# A minibinder for a Bacteroidales HsdR N-terminal domain protein

The target is a type I restriction enzyme HsdR N-terminal domain-containing protein from Bacteroidales.

Target sequence: MADGRAEIFDPLRKKRVALTPEEHVRQYFIQWLHKERGYPLALMMSEYAITYNTRSFRCDIVCFDRNLKPLVAVECKAPGVKIDNTVIEQVTRYNMALNVRYVVITNGVTTYALALDDEKQKYLYIDDIPEFSKALR

Starting binder: MSYVEQFLNFLEKNEEEVLEEFRKHGDDENYMASYIKRKLGGGFGYVFKVWYNYMKQALDDGDDLELYVKYFVEILEEIVANQ

Computed backbone of the complex, before any changes:
């Protein structure tokens, strides 16, 4: 019985989507953010297009604050995809223009978390993203 | 009243009109932004942007727009309930 072709319900988009290796990472991380770091599902969106000027950047998971301003942006890769500095620099560059406070890049095996500094000029590596309540401060 | 709460109230009272406008003009973000500004005034930038992107994704995916307006209302209701 081969069942690597299944679909999974995406609670953020409220529909069934193909269960690819990347989607598995995305759905795991959505649940981790919610259950382990207190981020409300109502304030998350998946496969969200962030537009600034004429440029569009698709974010795998975005968490919003209570004014619907982007607070955390997450880039998900399949487990076999290596996360290098080029990927990290690209993701942080896009999110800095939008003043997104936290950026996460993960392949489900390795996870990098970064926070925008007080001057909003660069992202600094951090050990973990904060719980939702602390992230709002 | 927060911008989220004001946007929620607007959608609840005007769902059919909003759907009609989005069906006709949803590919034109500037039109939809102007429509919201006419109805609610300025200051709704982040709320509008999130709502527009949410609905635009549903439009592009061929999803039921009436259902997705209701889903967005539920999101806003949950945010307001937890404020």
């Amino acid at each position: 019985m081969a069942d690597g072709r299944a679909e999974i319900f995406d609670p953020l988009r409220k529909k069934r989507v193909a269960l690819t290796p990347e989607e598995h990472v995305r759905q795991y991380f959505i649940q981790w953010l919610h259950k382990e770091r207190g981020y409300p599902l109502a304030l998350m969106m998946s496969e969200y297009a962030i537009t600034y000027n004429t440029r569009s950047f698709r974010c795998d998971i975005v968490c919003f604050d209570r004014n619907l301003k982007p607070l955390v942006a997450v880039e998900c890769k399949a487990p076999g995809v290596k996360i290098d500095n080029t990927v990290i620099e690209q993701v942080t560059r896009y999110n800095m223009a939008l003043n997104v406070r936290y950026v996460v890049i993960t392949n489900g095996v390795t996870t990098y978390a970064l926070a925008l500094d007080d001057e909003k000029q660069k992202y600094l590596y951090i050990d973990d993203i904060p719980e939702f309540s602390k992230a709002l401060r | 009243m927060s911008y989220v709460e004001q946007f929620l109230n607007f959608l609840e009272k005007n769902e059919e009109e909003v759907l009609e406008e989005f069906r006709k003009h949803g590919d034109d973000e500037n039109y939809m932004a102007s429509y919201i500004k006419r109805k609610l005034g300025g200051g709704f930038g982040y709320v509008f942007k999130v709502w527009y992107n949410y609905m635009k994704q549903a439009l592009d995916d061929g999803d039921d727009l009436e259902l997705y307006v209701k889903y967005f209302v539920e999101i806003l209701e949950e945010i307001v309930a937890n404020q």

All structures and binding effects here come from computation rather than measurement.

## The middle of helix 3

Mutant 1 makes Tyr54→Asp and Gln83→Met in the starting binder, the first template. Tyr54, on helix 3, rests against target Met45; terminal Gln83 grazes target Arg66. Adding these edits should make binding much weaker. No reliable binding arrangement emerges, possibly because a charged carboxylate suits the nonpolar methionine poorly, though the edits are not separated. The template stays.

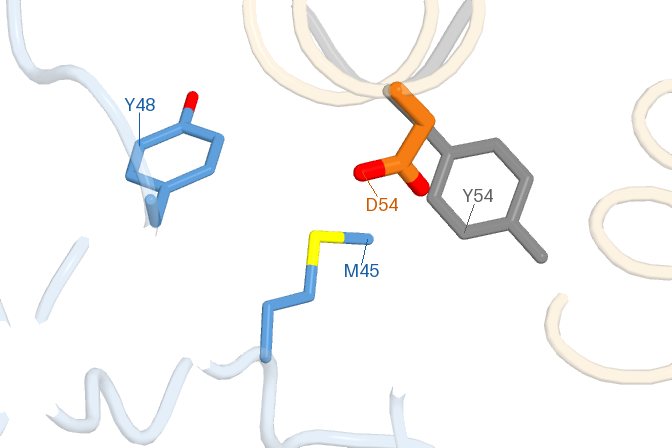
Tyr54→Asp overlaid on the template's pose near target Met45 and Tyr48, with the old side chain gray, the new one orange and target residues blue. Each close-up shows one of several predicted models, with close polar atoms joined by dashes; only those that persist from model to model count as bonds in the text.

Mutant 2 pairs Val50→Ile with Tyr54→Val. Both original residues touch target Met45, and Val50 also meets target Phe64 and Leu68. With these edits, the binder may well bind far less avidly, so both are dropped. Its placement becomes uncertain, suggesting that this patch needs a matching shape as well as hydrophobicity.

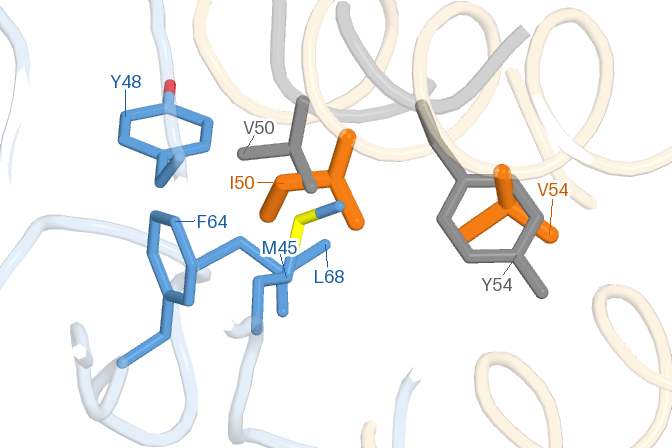
Val50→Ile and Tyr54→Val beside target Met45, Tyr48, Phe64 and Leu68.

Mutant 3 carries Tyr54→Phe, facing target Met45, and Gln57→Glu, where the glutamine hydrogen-bonds to the backbone of target Glu47. Predicted effect on the binder's hold: looser. Phe54 keeps its contact and Glu57 forms a salt bridge with target Arg13, but the backbone bond disappears, as does binder Asn53's hydrogen bond to target Tyr48. The new charge pair may not repay those losses. Neither edit is kept.

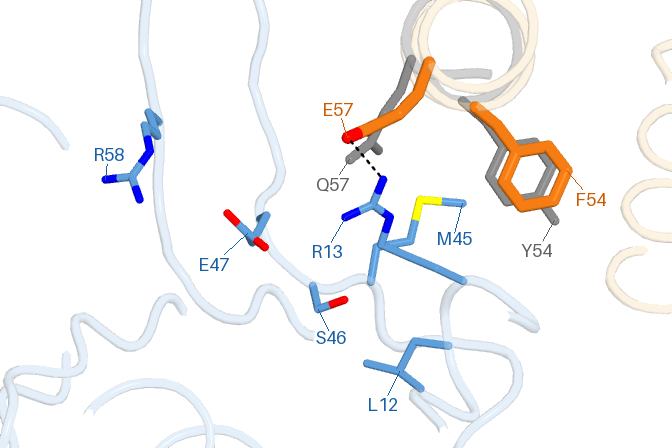
Tyr54→Phe and Gln57→Glu near target Arg13, Met45, Ser46 and Glu47.

Mutant 4 combines Asn53→Pro with Leu76→Thr. Asn53 hydrogen-bonds to target Tyr48 and the Ala49 backbone; Leu76, on helix 4, brushes target Leu68. Adding this pair should weaken binding greatly, and the template stands. The binder finds no convincing position. Proline cannot supply those bonds and probably distorts helix 3.

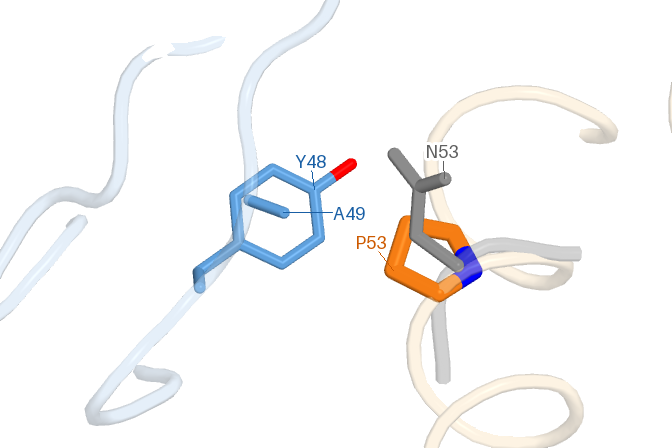
Asn53→Pro next to target Tyr48 and Ala49.

## Helix 4 and the loop before it

Mutant 5 makes Asp63→Gln and Tyr71→Phe. Loop residue Asp63 forms a salt bridge with target Lys15, and Tyr71, on helix 4, lies against target Lys14. With both edits, the binder is predicted to bind more avidly, and this becomes the template. Gln63 only skims Lys15, while Phe71 keeps the Lys14 contact. A less polar ring may suit lysine's hydrocarbon stem, but the contacts do not explain the gain or assign it to either edit.

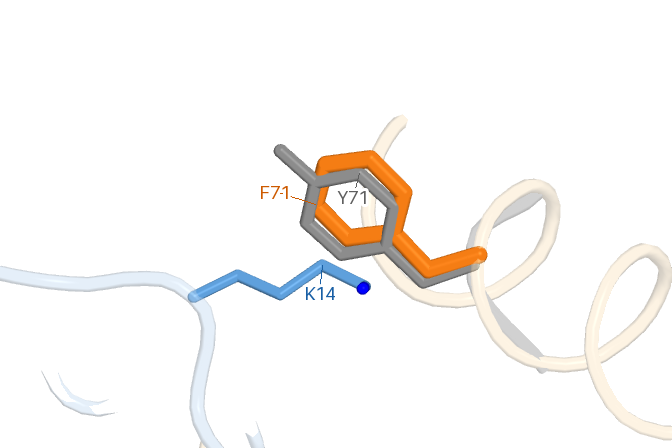
Tyr71→Phe beside target Lys14.

Mutant 6 changes Ile79→His, late in helix 4, where isoleucine nestles among target Leu43, Arg66 and Leu68. Expected effect on the hold: far looser. No dependable complex is modelled. This lone edit suggests that a flat, polar ring is a poor substitute for an aliphatic chain between leucines. Ile79 stays.

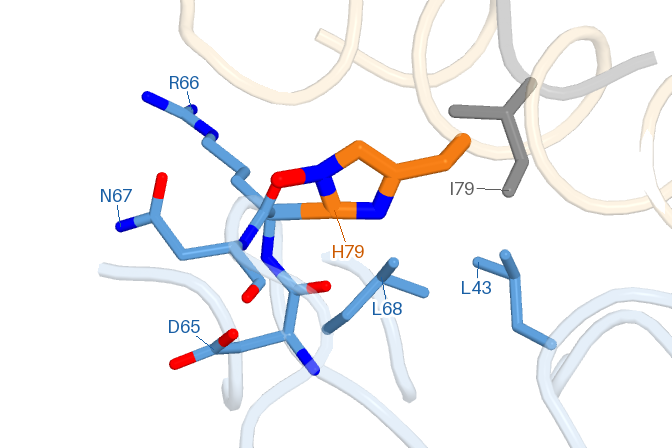
Ile79→His among target Leu43, Arg66 and Leu68.

## Around target Leu68 and Lys14

Mutant 7 has Tyr46→Met and Lys49→Arg, both on helix 3. Tyr46 covers target Lys69 and Pro70; Lys49 scarcely reaches target Tyr48 and Thr51. Adding these edits should make binding much weaker, so neither advances. The binding position is unresolved. Losing a flat ring against proline is a plausible cause, although the arginine may contribute.

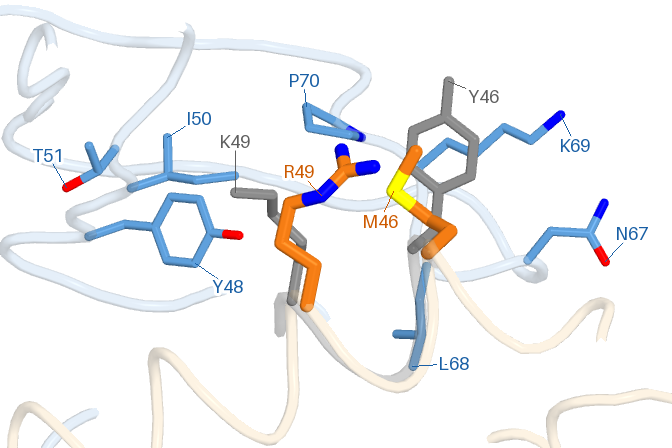
Tyr46→Met and Lys49→Arg near target Tyr48, Thr51, Lys69 and Pro70.

Mutant 8 makes Tyr46→Asp and Phe71→Arg, replacing the ring on target Lys69 and Pro70 and the ring on target Lys14. With these edits, the binder is expected to bind far less avidly. Asp46 gains a salt bridge to Lys69 but leaves Pro70, and Arg71 brings positive charge close to Lys14. Binder Tyr68 loses its bond to the target Arg13 backbone, and binder Ile75 leaves target Ala42. Repulsion and lost packing likely outweigh the bridge. The template is unchanged.

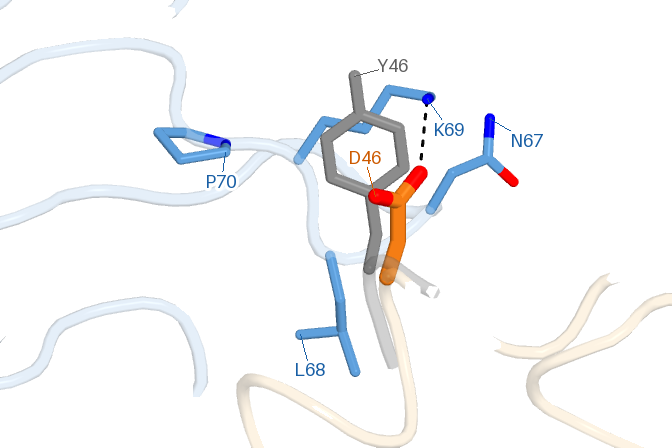
Tyr46→Asp beside target Leu68, Lys69 and Pro70.

Mutant 9 combines Val50→Met, in the target's hydrophobic patch around Met45, Phe64 and Leu68, with Leu76→Ile at the fringe of that leucine. Predicted effect on the hold: much looser. The binder sits differently, with Ile76 against target Leu68 and Met50 lacking a lasting partner. Methionine may be too long for the valine's niche. Both edits are discarded.

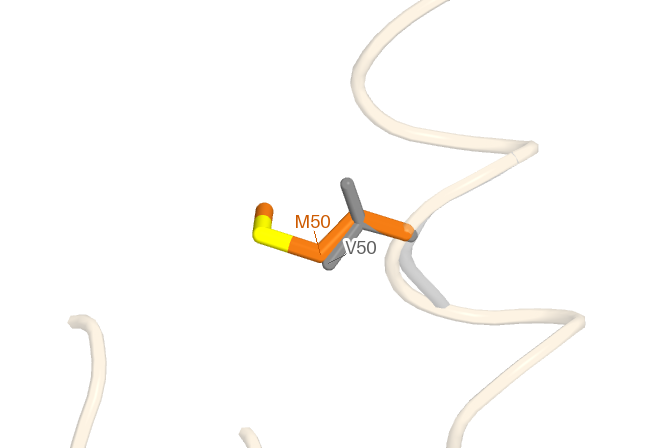
Val50→Met, with the old binder overlaid on the new pose and no target residue near enough to draw.

Mutant 10 makes Tyr46→Gly and Val47→Tyr. Tyr46 contacts target Lys69 and Pro70, and its neighbor Val47 contacts target Leu68. Adding the pair should weaken binding sharply, so the template remains. No clear docking results. Glycine removes the ring and may loosen the helix, while tyrosine may crowd Leu68.

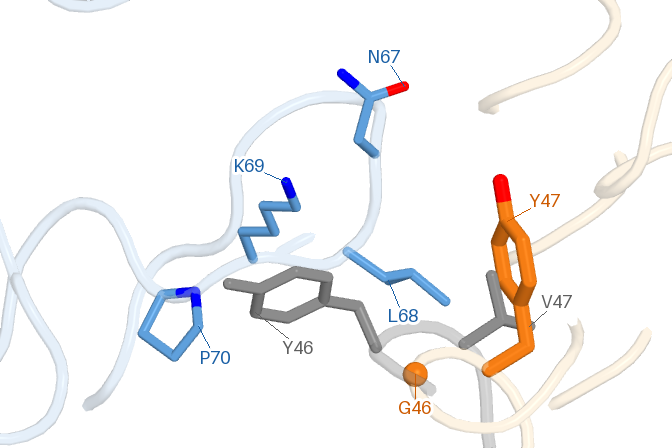
Tyr46→Gly and Val47→Tyr near target Leu68, Lys69 and Pro70.

Mutant 11 enlarges two residues through Val4→Phe and Phe71→Trp. Val4, on helix 1, touches target Asn67 and Leu68; Phe71 touches target Lys14. With these edits, the modelled binder may well bind far less avidly. Both positions keep their partners and Trp71 adds target Arg13. Despite further new contacts, binder Val47 leaves target Leu68, Asn53 loses its bond to target Ala49, and Asp61 its salt bridge to target Lys15. The bulk may shift the whole face. Neither edit is retained.

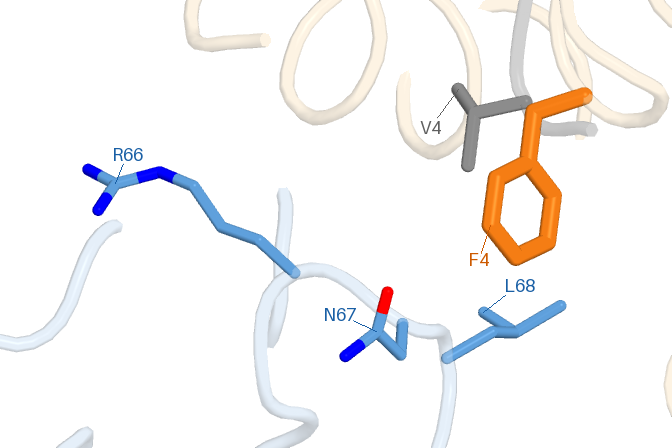
Val4→Phe beside target Arg66, Asn67 and Leu68.

## The far ends of helices 3 and 4

Mutant 12 changes Asp61→Glu at the end of helix 3, where aspartate pairs with target Lys15. Computed effect on the hold: far looser. Glu61 bridges both target Arg13 and Lys15, yet binder Ile75 loses target Ala42. Accommodating the longer chain may nudge the binder out of register. Asp61 stays.

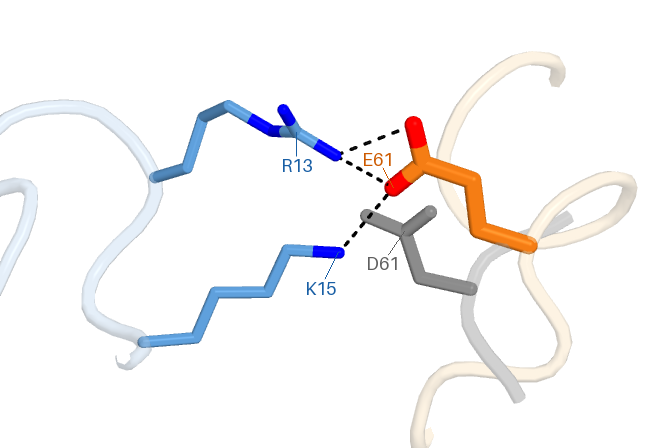
Asp61→Glu with target Arg13 and Lys15.

Mutant 13 makes Phe71→Thr and Glu78→Lys on helix 4, at contacts with target Lys14 and Ala42 respectively. Adding them should make binding much weaker, and both are set aside. The binder cannot be placed reliably. The missing ring, the reversed charge or both could be responsible.

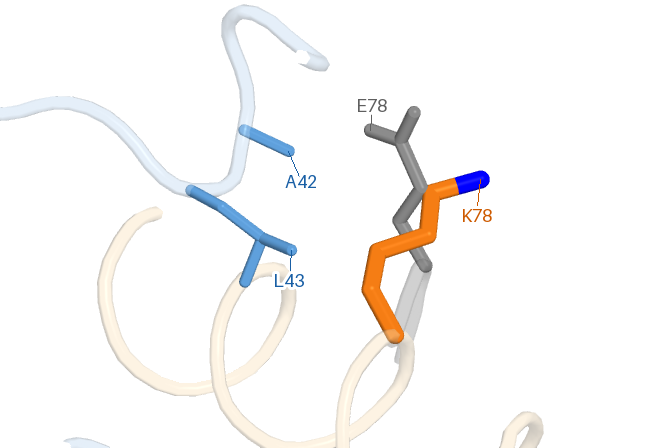
Glu78→Lys near target Ala42 and Leu43.

Mutant 14 pairs Phe72→Leu with Glu78→Thr. Phe72 presses on target Met45, and Glu78 on target Ala42. With these edits, binding is predicted to be far less avid, so the template holds. The complex is poorly defined. Smaller side chains may leave gaps, and threonine is also less suited to a helix.

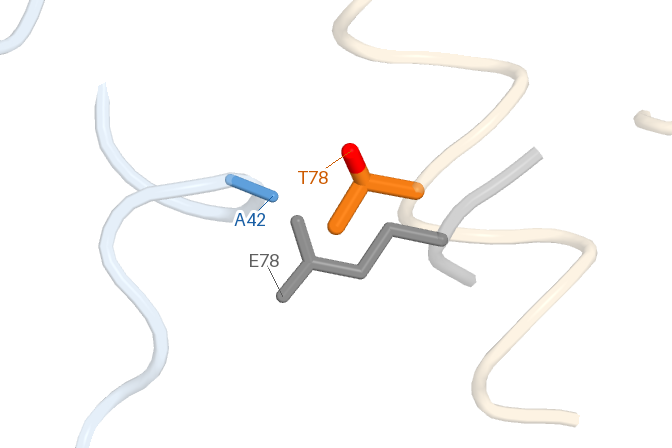
Glu78→Thr beside target Ala42.

## Around target Tyr48 and Lys15

Mutant 15 changes Lys49→Asn on helix 3, where lysine makes only glancing contact with target Tyr48 and Thr51. Predicted effect on the hold: tighter. This mutant becomes the template. Asn49 still just brushes Tyr48, while binder Asp61 now nestles against target Lys15. Shedding a flexible, charged chain at the rim may help, though the contacts offer little explanation.

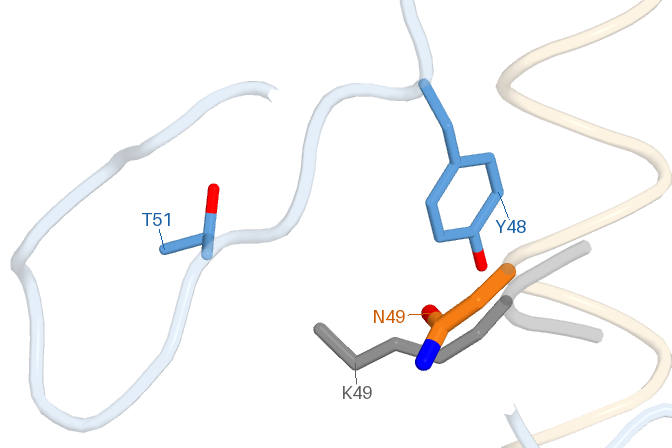
Lys49→Asn near target Tyr48 and Thr51.

Mutant 16 makes Asp61→Glu in this template, where aspartate both touches and charge-pairs with target Lys15. Adding the edit should make binding much weaker, so Asp61 remains. Glu61 keeps the salt bridge without the close packing; binder Gln57 loses its bond to the target Ser46 backbone, and binder Ile79 leaves target Arg66. Length again seems to matter even when charge is conserved.

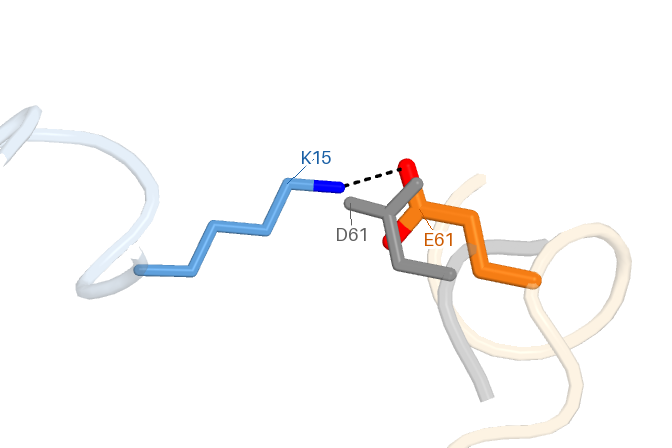
Asp61→Glu beside target Lys15.

Mutant 17 combines Val4→Asn with Asn49→Leu. Val4 rests on target Asn67 and Leu68, and Asn49 grazes target Tyr48. With this pair, the binder is expected to bind far less avidly. Asn4 trades its packing for a hydrogen bond to the target Arg66 backbone, and Leu49 remains peripheral. Contacts along helix 3 rearrange, with Gln57 releasing target Ser46. Lost nonpolar cover on Leu68 may contribute, though neither edit is isolated. Neither is kept.

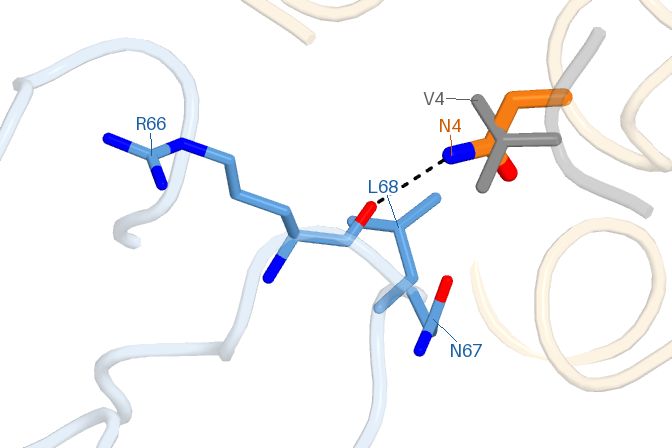
Val4→Asn near target Arg66, Asn67 and Leu68.

Mutant 18 changes Gln57→Ser, where glutamine hydrogen-bonds to the backbone of target Ser46 and Glu47. Expected effect on the hold: much looser. Ser57 has no persistent partner, and binder Asp61 sits less snugly on target Lys15, although binder Val50 regains target Met45. Serine is probably too short to reach the strand. Gln57 stays.

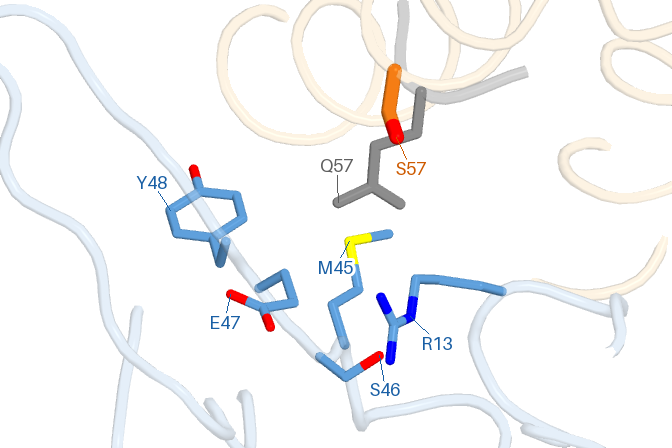
Gln57→Ser near target Met45, Ser46 and Glu47.

Mutant 19 makes Glu29→Thr on helix 2 and Gln63→Asp in the loop. Glu29 lightly touches target Thr51, as Gln63 does target Lys15. Adding these edits should make binding tighter, and both are carried forward. Thr29 makes no consistent contact, while Asp63 lies against Lys15 and restores the salt bridge; binder Ile79 leaves target Arg66. The bridge may help, which would imply that mutant 5 gained despite losing it, but Thr29 could also contribute.

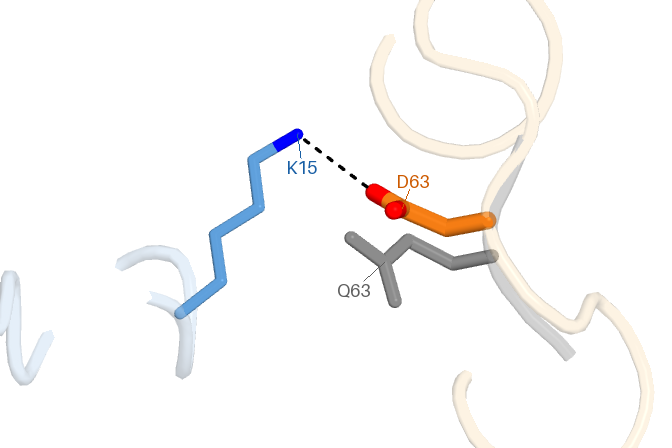
Gln63→Asp beside target Lys15.

## The whole interface

Mutant 19 is the best design overall, with a confidently modelled interface and much stronger predicted binding than the start. Its net edits are Glu29→Thr, Lys49→Asn and Tyr71→Phe.

Final binder: MSYVEQFLNFLEKNEEEVLEEFRKHGDDTNYMASYIKRKLGGGFGYVFNVWYNYMKQALDDGDDLELYVKFFVEILEEIVANQ

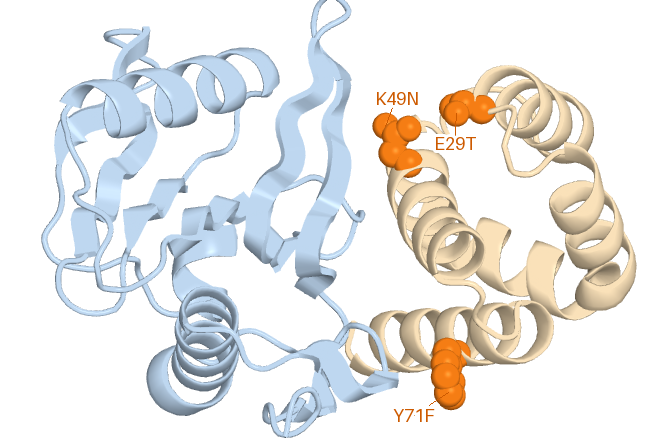
The final complex, with the target pale blue, the binder pale orange and side chains that differ from the start as orange spheres.

The predictions favor a closely fitted nonpolar center. Binder Val4, Val47 and Val50 surround target Leu68, with Val50 also meeting target Tyr48 and Phe64, and aliphatic Ile79 covers target Leu43. Aromatic rings appear preferred at binder position 46, against target Lys69 and Pro70; at 54, against target Met45; and at 71, against target Lys14.

Around this center, they favor polar side chains of matching reach. The amides of binder Asn53 and Gln57 bond to the target backbone at Ala49, Ser46 and Glu47, as binder Tyr68 does at target Arg13 and Lys14. Short acids at binder positions 61 and 63 pair with target Lys15, and neutral asparagine is preferred to lysine at binder position 49.

Single edits argue against histidine at binder position 79, glutamate at 61 and serine at 57. Paired edits caution, less specifically, against removing interface rings, enlarging the valines, putting proline in helix 3 or placing positive charge beside target Lys14. An extra salt bridge is not predicted to pay when existing packing or hydrogen bonds are lost with it.